Client: Which surface of the target does this nanobody cover?

Consultant: The target is a YdhG-like domain-containing protein, and the nanobody covers a patch of helices, strands and loops that mixes aromatic, aliphatic and charged side chains. All structures and binding effects here are computed, not measured.

Client: The target sequence is: MKSTALIPSEYIAQLPEDRKAPIQKLRQTILERLDPKFQECINYGMLGYVVPFTIYPDGYHCNPKLPLPFMNLASQKNFIAVYHLGMYAKKEILDWFVAEYPKHCKTKLDMGKSCIRFKKMEDIPYELIGQLATKLSVDEWIAIYESQIKKEK

The starting nanobody is: QVQLVESGGGLVQAGGSLRLSCAASGSIAGMSEVGWYRQAPGKQREVVATSNIIKTTKYADSVKGRFTISRDNDKNTVDLQMNNLKPEDTADYYCRAERTYLPDPGYNYWGQGTQVTVSS

Here is the predicted structure of the unmutated complex.
């Protein structure tokens, strides 16, 4: 869903009823596990988890007026999307996630260009997503971002 | 910048086989999609086969069952095994890799191409 919400509670309040509980549980899971130096916000019309400007003043190379993103969480028309840029930037995280997924879910892993997609609300592997959220600290993410993503251009 | 170099093209008789290889200068493990495309003279470039980040494959109907794409994230290669080749498979074949960063429009990397000619 493309949202005009300014804060996470507004984003969740606007969701279809069947999406509110799964998104709130995913949000809570991420917040409990994520390095506390990441900041929750609304970013790109979604729930976002970013490196604040107080830690990384350069911001995101694509738009330096926006903070460096790390994770996003969104309710889309046909699925819930979980974005994790570290998984796309670090092969070890991707390989770990792919190997762990069938231990938590009977469904096939479904990934879009930059996100994990969950089409059925009863099939969301909350514990696995929580483990994914732990995979990089803010400092580790900045190092990977600068060495691999910022310089790739 | 990732550079893609194709190899393995050539002249082959109908019914024959070729293996195309695409070597990347950097990691492809994080590429949202890699694949092979082809362009025959006077025609639009078309998708032949793709492999997404978790190696889910898709094939054009015209090559399904005959072609196999292989993505090796350790060796940073994308190979296309082409069996039972037909004259209509004659084309320039291009390796492509796409990296999409949220919310960037993504980066597309293309090889220079390798020629495949299938004689009747």
């Amino acid at each position: 869903m493309k949202s005009t919400a300014l804060i996470p509670s507004e984003y969740i309040a606007q969701l279809p009823e069947d999406r509110k509980a799964p998104i709130q549980k995913l949000r809570q899971t991420i917040l409990e596990r994520l390095d506390p130096k990441f900041q929750e916000c609304i970013n790109y019309g979604m729930l976002g988890y970013v490196v604040p400007f107080t830690i990384y003043p350069d911001g995101y190379h694509c738009n330096p007026k926006l903070p460096l993103p790390f994770m996003n969480l969104a309710s889309q028309k046909n699925f819930i999307a979980v974005y994790h840029l570290g998984m796309y930037a670090k092969k070890e995280i991707l390989d770990w996630f792919v190997a762990e997924y069938p231990k938590h879910c009977k469904t096939k892993l479904d990934m879009g260009k930059s996100c994990i997609r969950f089409k059925k609300m009863e099939d969301i592997p909350y514990e696995l997503i929580g483990q994914l959220a732990t995979k990089l600290s803010v400092d580790e993410w900045i190092a990977i971002y600068e060495s691999q993503i910022k310089k790739e251009k | 910048q990732v550079q893609l170099v194709e190899s393995g093209g050539g002249l082959v008789q109908a019914g024959g086989s070729l293996r195309l290889s695409c070597a990347a200068s950097g990691s492809i493990a994080g590429m949202s999609e890699v694949g092979w495309y082809r362009q025959a003279p006077g025609k639009q470039r078309e998708v032949v086969a793709t492999s997404n980040i978790i190696k889910t494959t898709k094939y054009a109907d015209s090559v399904k069952g005959r072609f196999t794409i292989s993505r090796d994230n350790d060796k940073n290669t994308v190979d296309l095994q082409m069996n039972n080749l037909k004259p209509e498979d004659t084309a320039d074949y291009y390796c492509r890799a796409e990296r999409t960063y949220l919310p960037d429009p993504g980066y597309n990397y293309w090889g220079q191409g390798t020629q495949v000619t299938v004689s009747s």

Numbering is sequential along each chain, not an antibody scheme. In the binder's CDR3, Leu102 rests against target Met46, Asn72 and Tyr83, with a backbone hydrogen bond to Tyr60. Is Leu102 to Ser likely to harm binding?

Consultant: No, it is predicted to be neutral, and the start remains the current lead. Serine meets target Tyr44 and Tyr60, and its backbone bonds to Ser114. Binder Pro103 takes over leucine's packing partners, which may compensate.

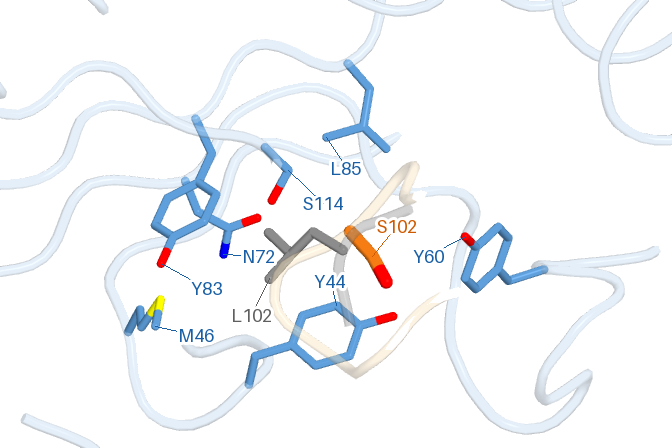
Leu102 to Ser, with the old side chain gray, the new one orange, and target residues including Tyr44, Tyr60 and Ser114 blue. The close-ups each come from a single predicted structure, whose polar contacts are dashed; the text goes by what most predictions agree on, which may be fewer bonds.

Client: Ile53 in CDR2 touches target Tyr88, Leu94 and Met111. Binder Tyr107 in CDR3 hydrogen-bonds to target His61 and touches Lys153. Say whether Ile53 to Trp with Tyr107 to Ser hurts or helps.

Consultant: It hurts predicted binding badly. No reliable pose emerges, so there are no contacts to interpret, though tryptophan may be too bulky for that hydrophobic patch.

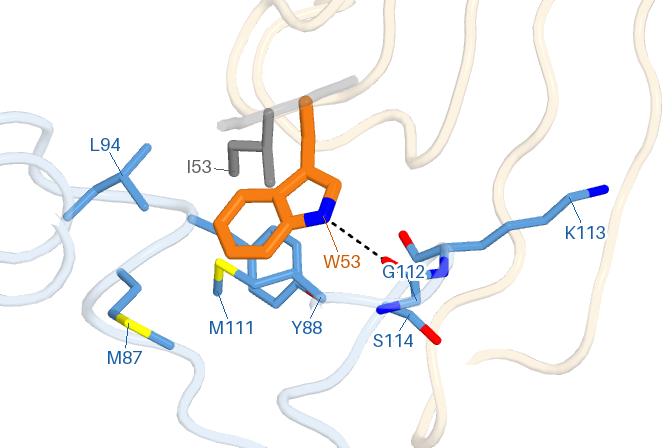
Ile53 to Trp beside target Tyr88, Leu94 and Met111.

Client: Gly30 in CDR1 grazes target Tyr88, Asn52 in CDR2 grazes target Met111, and Arg99 in CDR3 forms a salt bridge with target Glu152. Gly30 to Ile, Asn52 to Leu and Arg99 to Leu: good idea or bad?

Consultant: Bad idea; expected binding drops sharply, and the nanobody cannot be placed with confidence. Leucine cannot keep the salt bridge, but any of the three mutations could contribute.

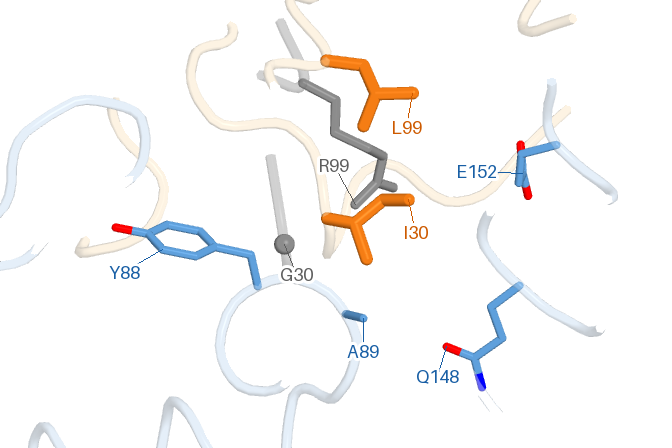
Gly30 to Ile and Arg99 to Leu, with target Tyr88 and Glu152.

Client: Is Tyr107 to Ile alone likely to be harmful, given the tyrosine's contacts with target His61 and Lys153?

Consultant: No, it is predicted to be beneficial, and this variant becomes the current lead. Isoleucine makes no lasting contact here, while binder Tyr101 trades a hydrogen bond to target Glu152 for packing against Tyr88. The gain may come indirectly, from how the loop settles.

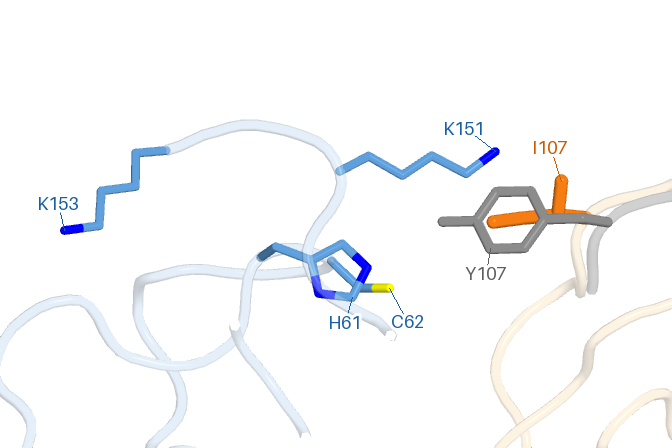
Tyr107 to Ile near target His61 and Lys153.

Client: Lys55 in CDR2 has no stable partner, and Pro103 leans on target Tyr44. Does Lys55 to Gly with Pro103 to Leu hurt or help?

Consultant: It helps modelled binding, and both mutations join the current lead. Gly55 stays free, while Leu103 reaches target Met46 as well as Tyr44. Binder Arg99 gains a hydrogen bond to the target backbone at Tyr88, and binder Asn52 loses one at Met111. Leucine's longer hydrophobic reach is a plausible cause, though this pair does not isolate it.

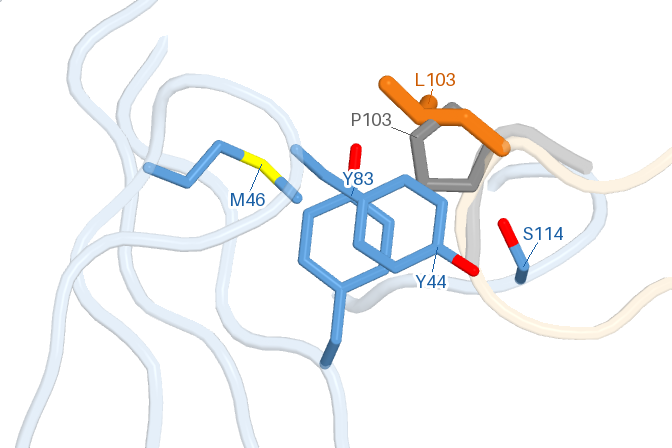
Pro103 to Leu beside target Tyr44 and Met46.

Client: Asn52 skims target Met111, and Ile53 sits against target Tyr88, Leu94 and Met111. Asn52 to Met with Ile53 to Thr: good idea or bad?

Consultant: Bad idea; predicted binding falls steeply, with no trustworthy pose. Threonine may put a hydroxyl where the target prefers carbon, but the methionine could also be responsible.

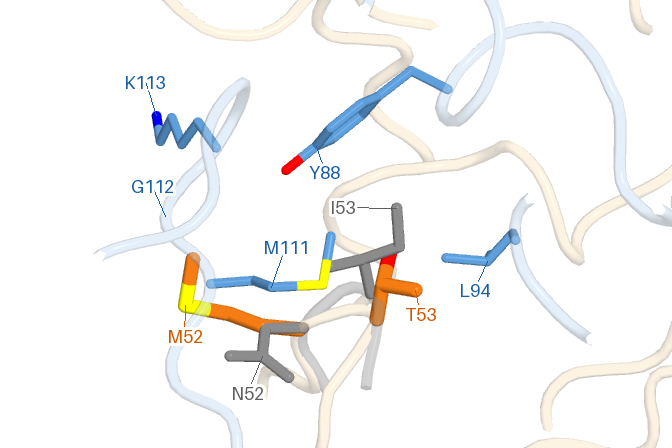
Ile53 to Thr and Asn52 to Met, laid onto the earlier design's pose near target Tyr88, Leu94 and Met111.

Client: Next are Ile53 to Val on that same patch, plus Thr57 to Ala in CDR2 and Gly106 to Ala in CDR3, both positions without steady contacts. Are they likely to be harmful?

Consultant: No, the prediction is a benefit, and all three enter the current lead. Valine keeps target Tyr88, Leu94 and Met111, and neither alanine engages the target. The contacts do not explain the gain or single out a mutation.

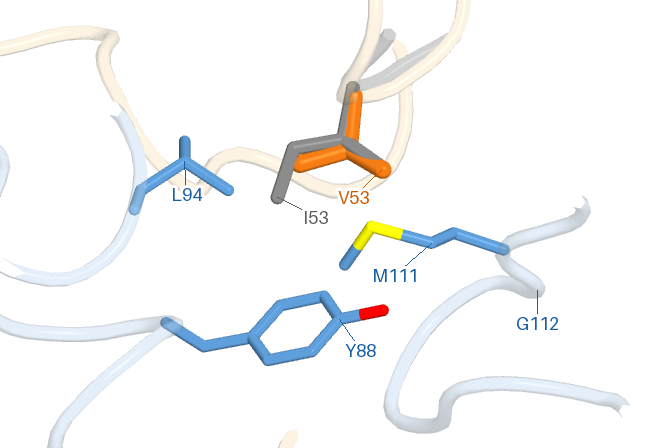
Ile53 to Val with target Tyr88, Leu94 and Met111.

Client: Leu102 now nestles among target Tyr44, Pro69, Asn72, Tyr83 and Leu85, its backbone bonded to Ser114. Binder Asn52 still grazes target Met111. Say whether Asn52 to Trp with Leu102 to Met hurts or helps.

Consultant: It hurts greatly in the prediction. Tryptophan reaches target Gly112 and Lys113, binder Glu33 gains a salt bridge to that lysine, and methionine loses only target Pro69. These contacts hardly account for such a drop.

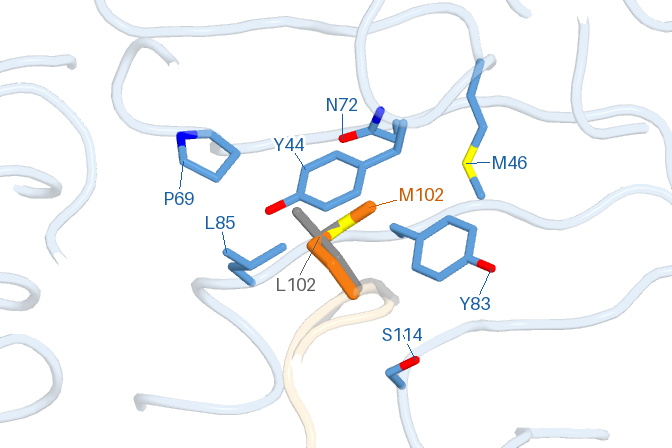
Leu102 to Met among target Tyr44, Pro69, Tyr83 and Leu85.

Client: Arg99 holds target Glu152 and the Tyr88 backbone, Thr100 brushes target Lys113 and Ser114, and Leu103 covers target Tyr44 and Met46. Arg99 to Gln, Thr100 to Ser and Leu103 to Gly: good idea or bad?

Consultant: Bad idea; computed binding is far weaker. Serine gains contact with target Lys113 and Ser114, but glutamine and glycine scarcely reach the target, and binder Leu102 leaves target Pro69 and Leu85. Losing both a charge pair and hydrophobic packing probably outweighs the gains.

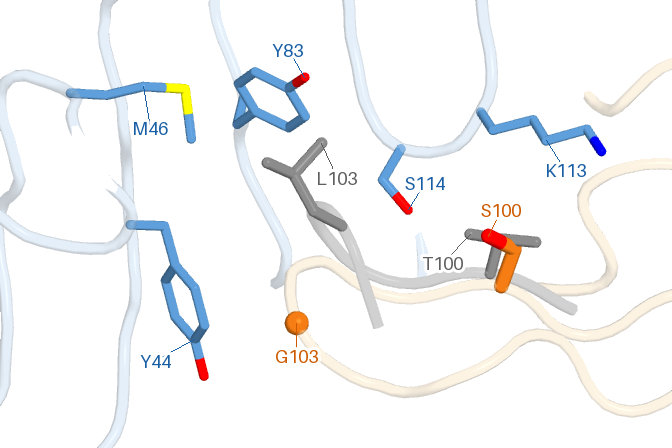
Leu103 to Gly and Thr100 to Ser, with target Tyr44, Met46 and Lys113.

Client: Ser32 in CDR1 touches target Lys113 and bonds to its backbone. Binder Asp104 hydrogen-bonds to target Tyr44 and Tyr60 and touches Cys62. Are Ser32 to Arg and Asp104 to Asn likely to be harmful, together with Arg99 to Gln at the salt bridge?

Consultant: Yes, they are predicted to be very harmful. The pose shifts, Arg32 lies near target Arg117, Gln99 disengages, and Asn104 lacks the hydrogen bonds. Repulsion between the arginines may compound the lost polar contacts.

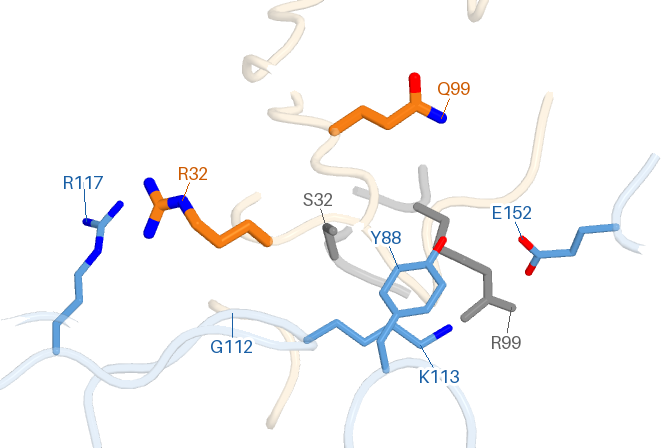
Ser32 to Arg and Arg99 to Gln, with target Lys113, Arg117 and Glu152.

Client: With Ser32 on target Lys113, and Val53 on target Tyr88, Leu94 and Met111, does Ser32 to Asn plus Val53 to Leu hurt or help?

Consultant: It hurts expected binding. Both replacements keep the same partners, so the contacts offer no explanation; the larger side chains may simply fit less well.

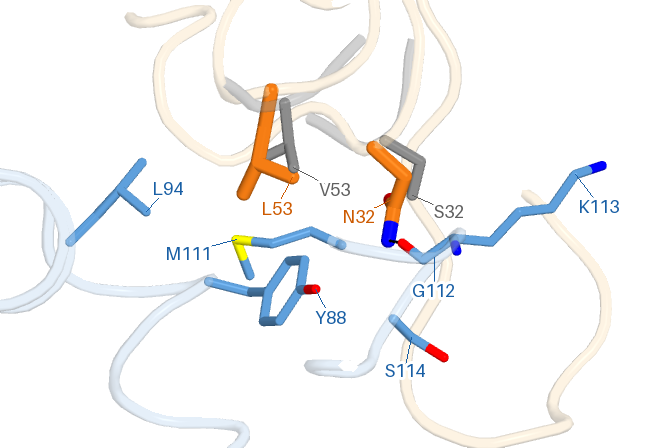
Val53 to Leu and Ser32 to Asn near target Tyr88, Met111 and Lys113.

Client: Tyr101 spans target Leu85, Tyr88, Ala89 and Ile149, while binder Ser32 bonds to target Lys113 and Thr100 brushes it. Ser32 to Tyr, Thr100 to Gln and Tyr101 to Val: good idea or bad?

Consultant: Bad idea; modelled binding drops a long way. Tyr32 and Gln100 both touch target Lys113, but the serine's hydrogen bond is gone, and valine retains only target Leu85. It is probably too short to replace the ring, though the blame may be shared.

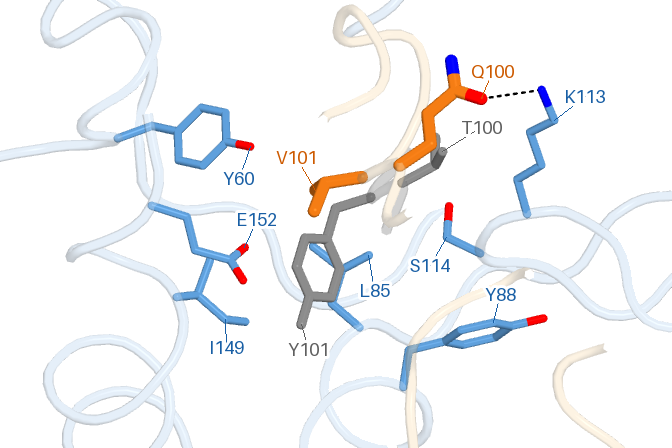
Tyr101 to Val and Thr100 to Gln, with target Leu85, Tyr88, Lys113 and Ile149.

Client: Is Leu102 to Tyr alone likely to be harmful, in the pocket lined by target Tyr44, Pro69, Asn72, Tyr83 and Leu85?

Consultant: Yes, severely so in the prediction. Tyrosine adds a hydrogen bond to target Asn72 but loses Tyr83. Binder Tyr101 leaves target Leu85 and Tyr88, and binder Arg99 loses its bond to the target backbone. Since serine is tolerated in the starting design, the likely trouble is bulk that displaces neighbours.

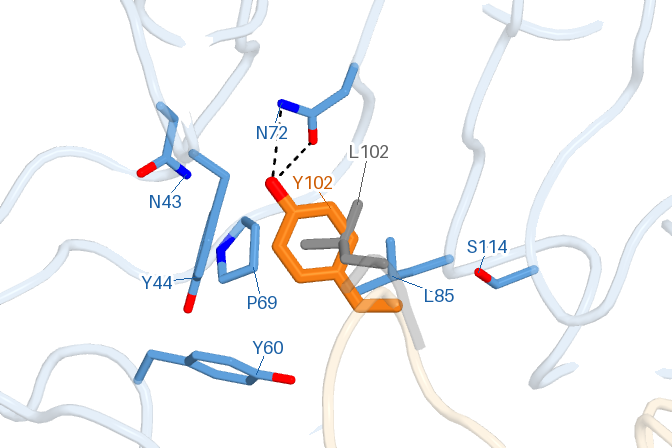
Leu102 to Tyr among target Tyr44, Tyr60, Asn72 and Leu85.

Client: Arg99 pairs with target Glu152, and Asp104 bonds to target Tyr44 and Tyr60. Say whether Arg99 to Phe with Asp104 to Gln hurts or helps.

Consultant: It hurts computed binding heavily. Phenylalanine only skims target Glu152, and glutamine keeps just target Cys62. The original charges probably suit these sites, with arginine complementing glutamate and aspartate accepting hydrogen bonds from the tyrosines.

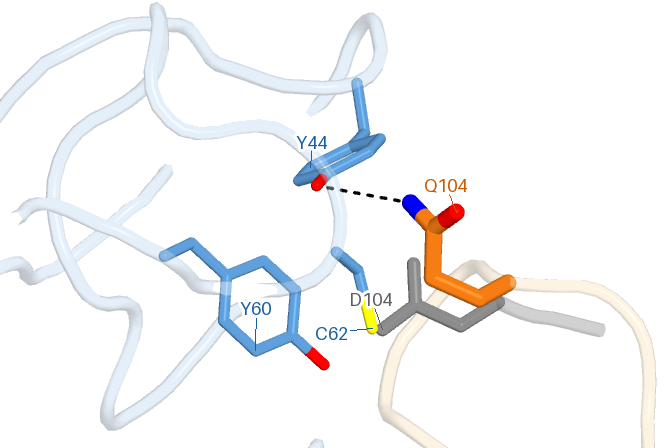
Asp104 to Gln beside target Tyr44, Tyr60 and Cys62.

Client: Thr100 grazes target Lys113 and Ser114, Tyr101 lies across the target's helical residues, and Ile107 now touches target Glu152. Thr100 to Gly, Tyr101 to Leu and Ile107 to Leu: good idea or bad?

Consultant: Bad idea; predicted binding drops. Gly100 remains marginal and Leu107 adds target Lys153, but Leu101 keeps only target Ile149. Binder Glu98 also loses its salt bridge to target Lys113. Again, an aliphatic side chain seems unable to cover what the ring covers.

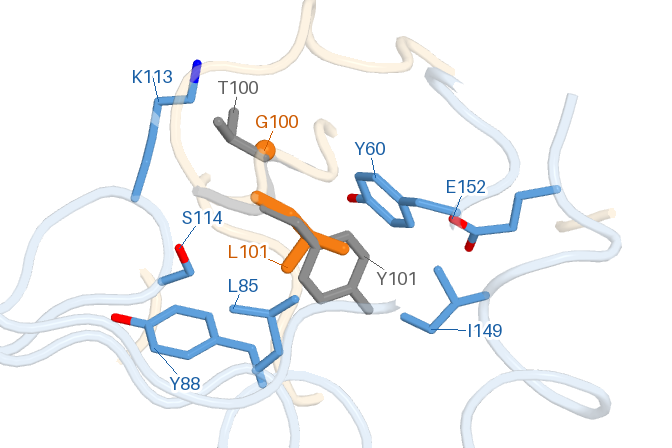
Tyr101 to Leu and Thr100 to Gly, with target Tyr88, Lys113 and Ile149.

Client: Leu103 contacts target Tyr44 and Met46. Is reverting Leu103 to Pro likely to be harmful?

Consultant: Yes, a large loss is predicted. Proline touches target Tyr44 and Tyr60 but not Met46, and binder Leu102 slips off target Tyr44 and Pro69. This variant isolates the value of Leu103, which likely both packs against the target and lets its neighbour seat well.

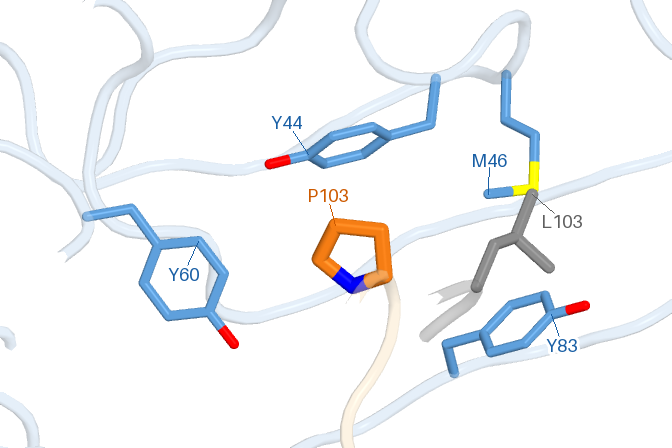
Leu103 to Pro near target Tyr44, Met46 and Tyr60.

Client: Asn52 skims target Met111, Val53 sits on the hydrophobic patch there, and Leu102 occupies the pocket by target Tyr83. Asn52 to Ser, Val53 to Trp and Leu102 to Phe: good idea or bad?

Consultant: Bad idea; expected binding is far poorer, and no convincing pose appears. Crowding by the rings would fit the other aromatic variants at 53 and 102, but remains an inference.

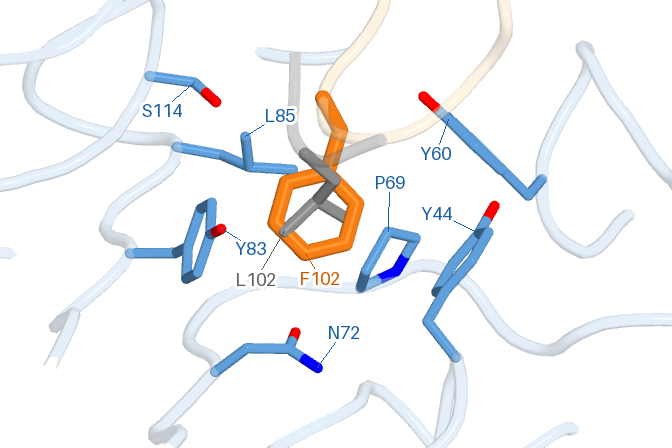
Leu102 to Phe among target Tyr44, Asn72 and Tyr83.

Client: Gly30 lightly brushes target Tyr88 and Leu94. Is Gly30 to Leu likely to be harmful?

Consultant: Yes, it is predicted to be harmful. Leucine meets target Tyr88, Ala89, Lys90, Lys91 and Leu94, but binder Val53 loses target Leu94, and framework Asp74 loses its salt bridge to target Lys91. The new packing seems to displace more useful contacts.

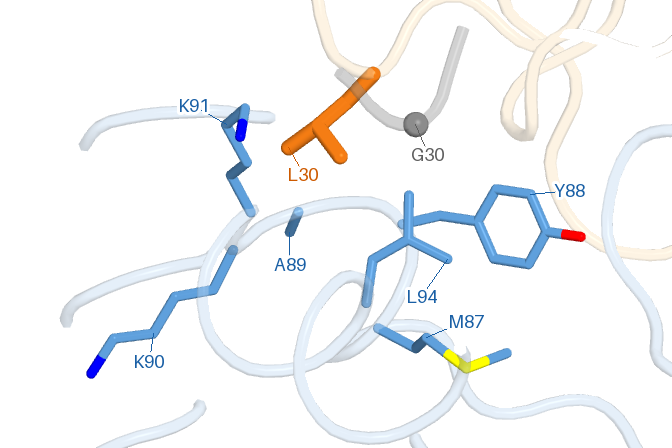
Gly30 to Leu beside target Tyr88, Lys91 and Leu94.

Client: Which design comes out best overall?

Consultant: The one carrying Ile53 to Val, Lys55 to Gly, Thr57 to Ala, Pro103 to Leu, Gly106 to Ala and Tyr107 to Ile. It is predicted to bind far better than the start, with a confidently modelled interface.

Its sequence is: QVQLVESGGGLVQAGGSLRLSCAASGSIAGMSEVGWYRQAPGKQREVVATSNVIGTAKYADSVKGRFTISRDNDKNTVDLQMNNLKPEDTADYYCRAERTYLLDPAINYWGQGTQVTVSS

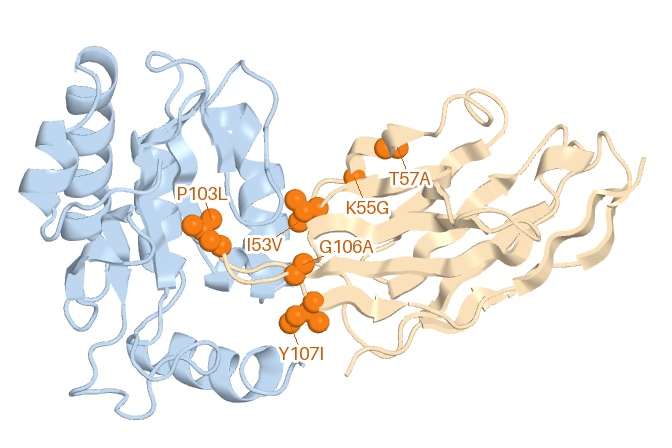
The final complex, with the target pale blue, the binder pale orange, and side chains that differ from the start as orange spheres.

Client: So what does this target want from a binder?

Consultant: The predictions favor a hydrophobic CDR3 centre flanked by charges. Binder Tyr101 spreads its ring over the target's helical residues, Leu102 fills the pocket by target Tyr83, and Leu103 covers target Tyr44 and Met46. Around them, Glu98 pairs with target Lys113, Arg99 with target Glu152, and Asp104 bonds to target Tyr44 and Tyr60. At binder position 107, isoleucine is preferred to tyrosine.

Elsewhere they favor compact residues: glycine at 30, serine at 32, and valine at 53, which shares the patch around target Met111 with binder Ile54. They disfavor rings at 53 or 102, proline at 103, aliphatic replacements at 101, extra bulk at 30 or 32, replacing Asn52, and removing the charges at 99 or 104. Only positions 30, 102, 103 and 107 have single mutations behind them, so the other preferences are less certain.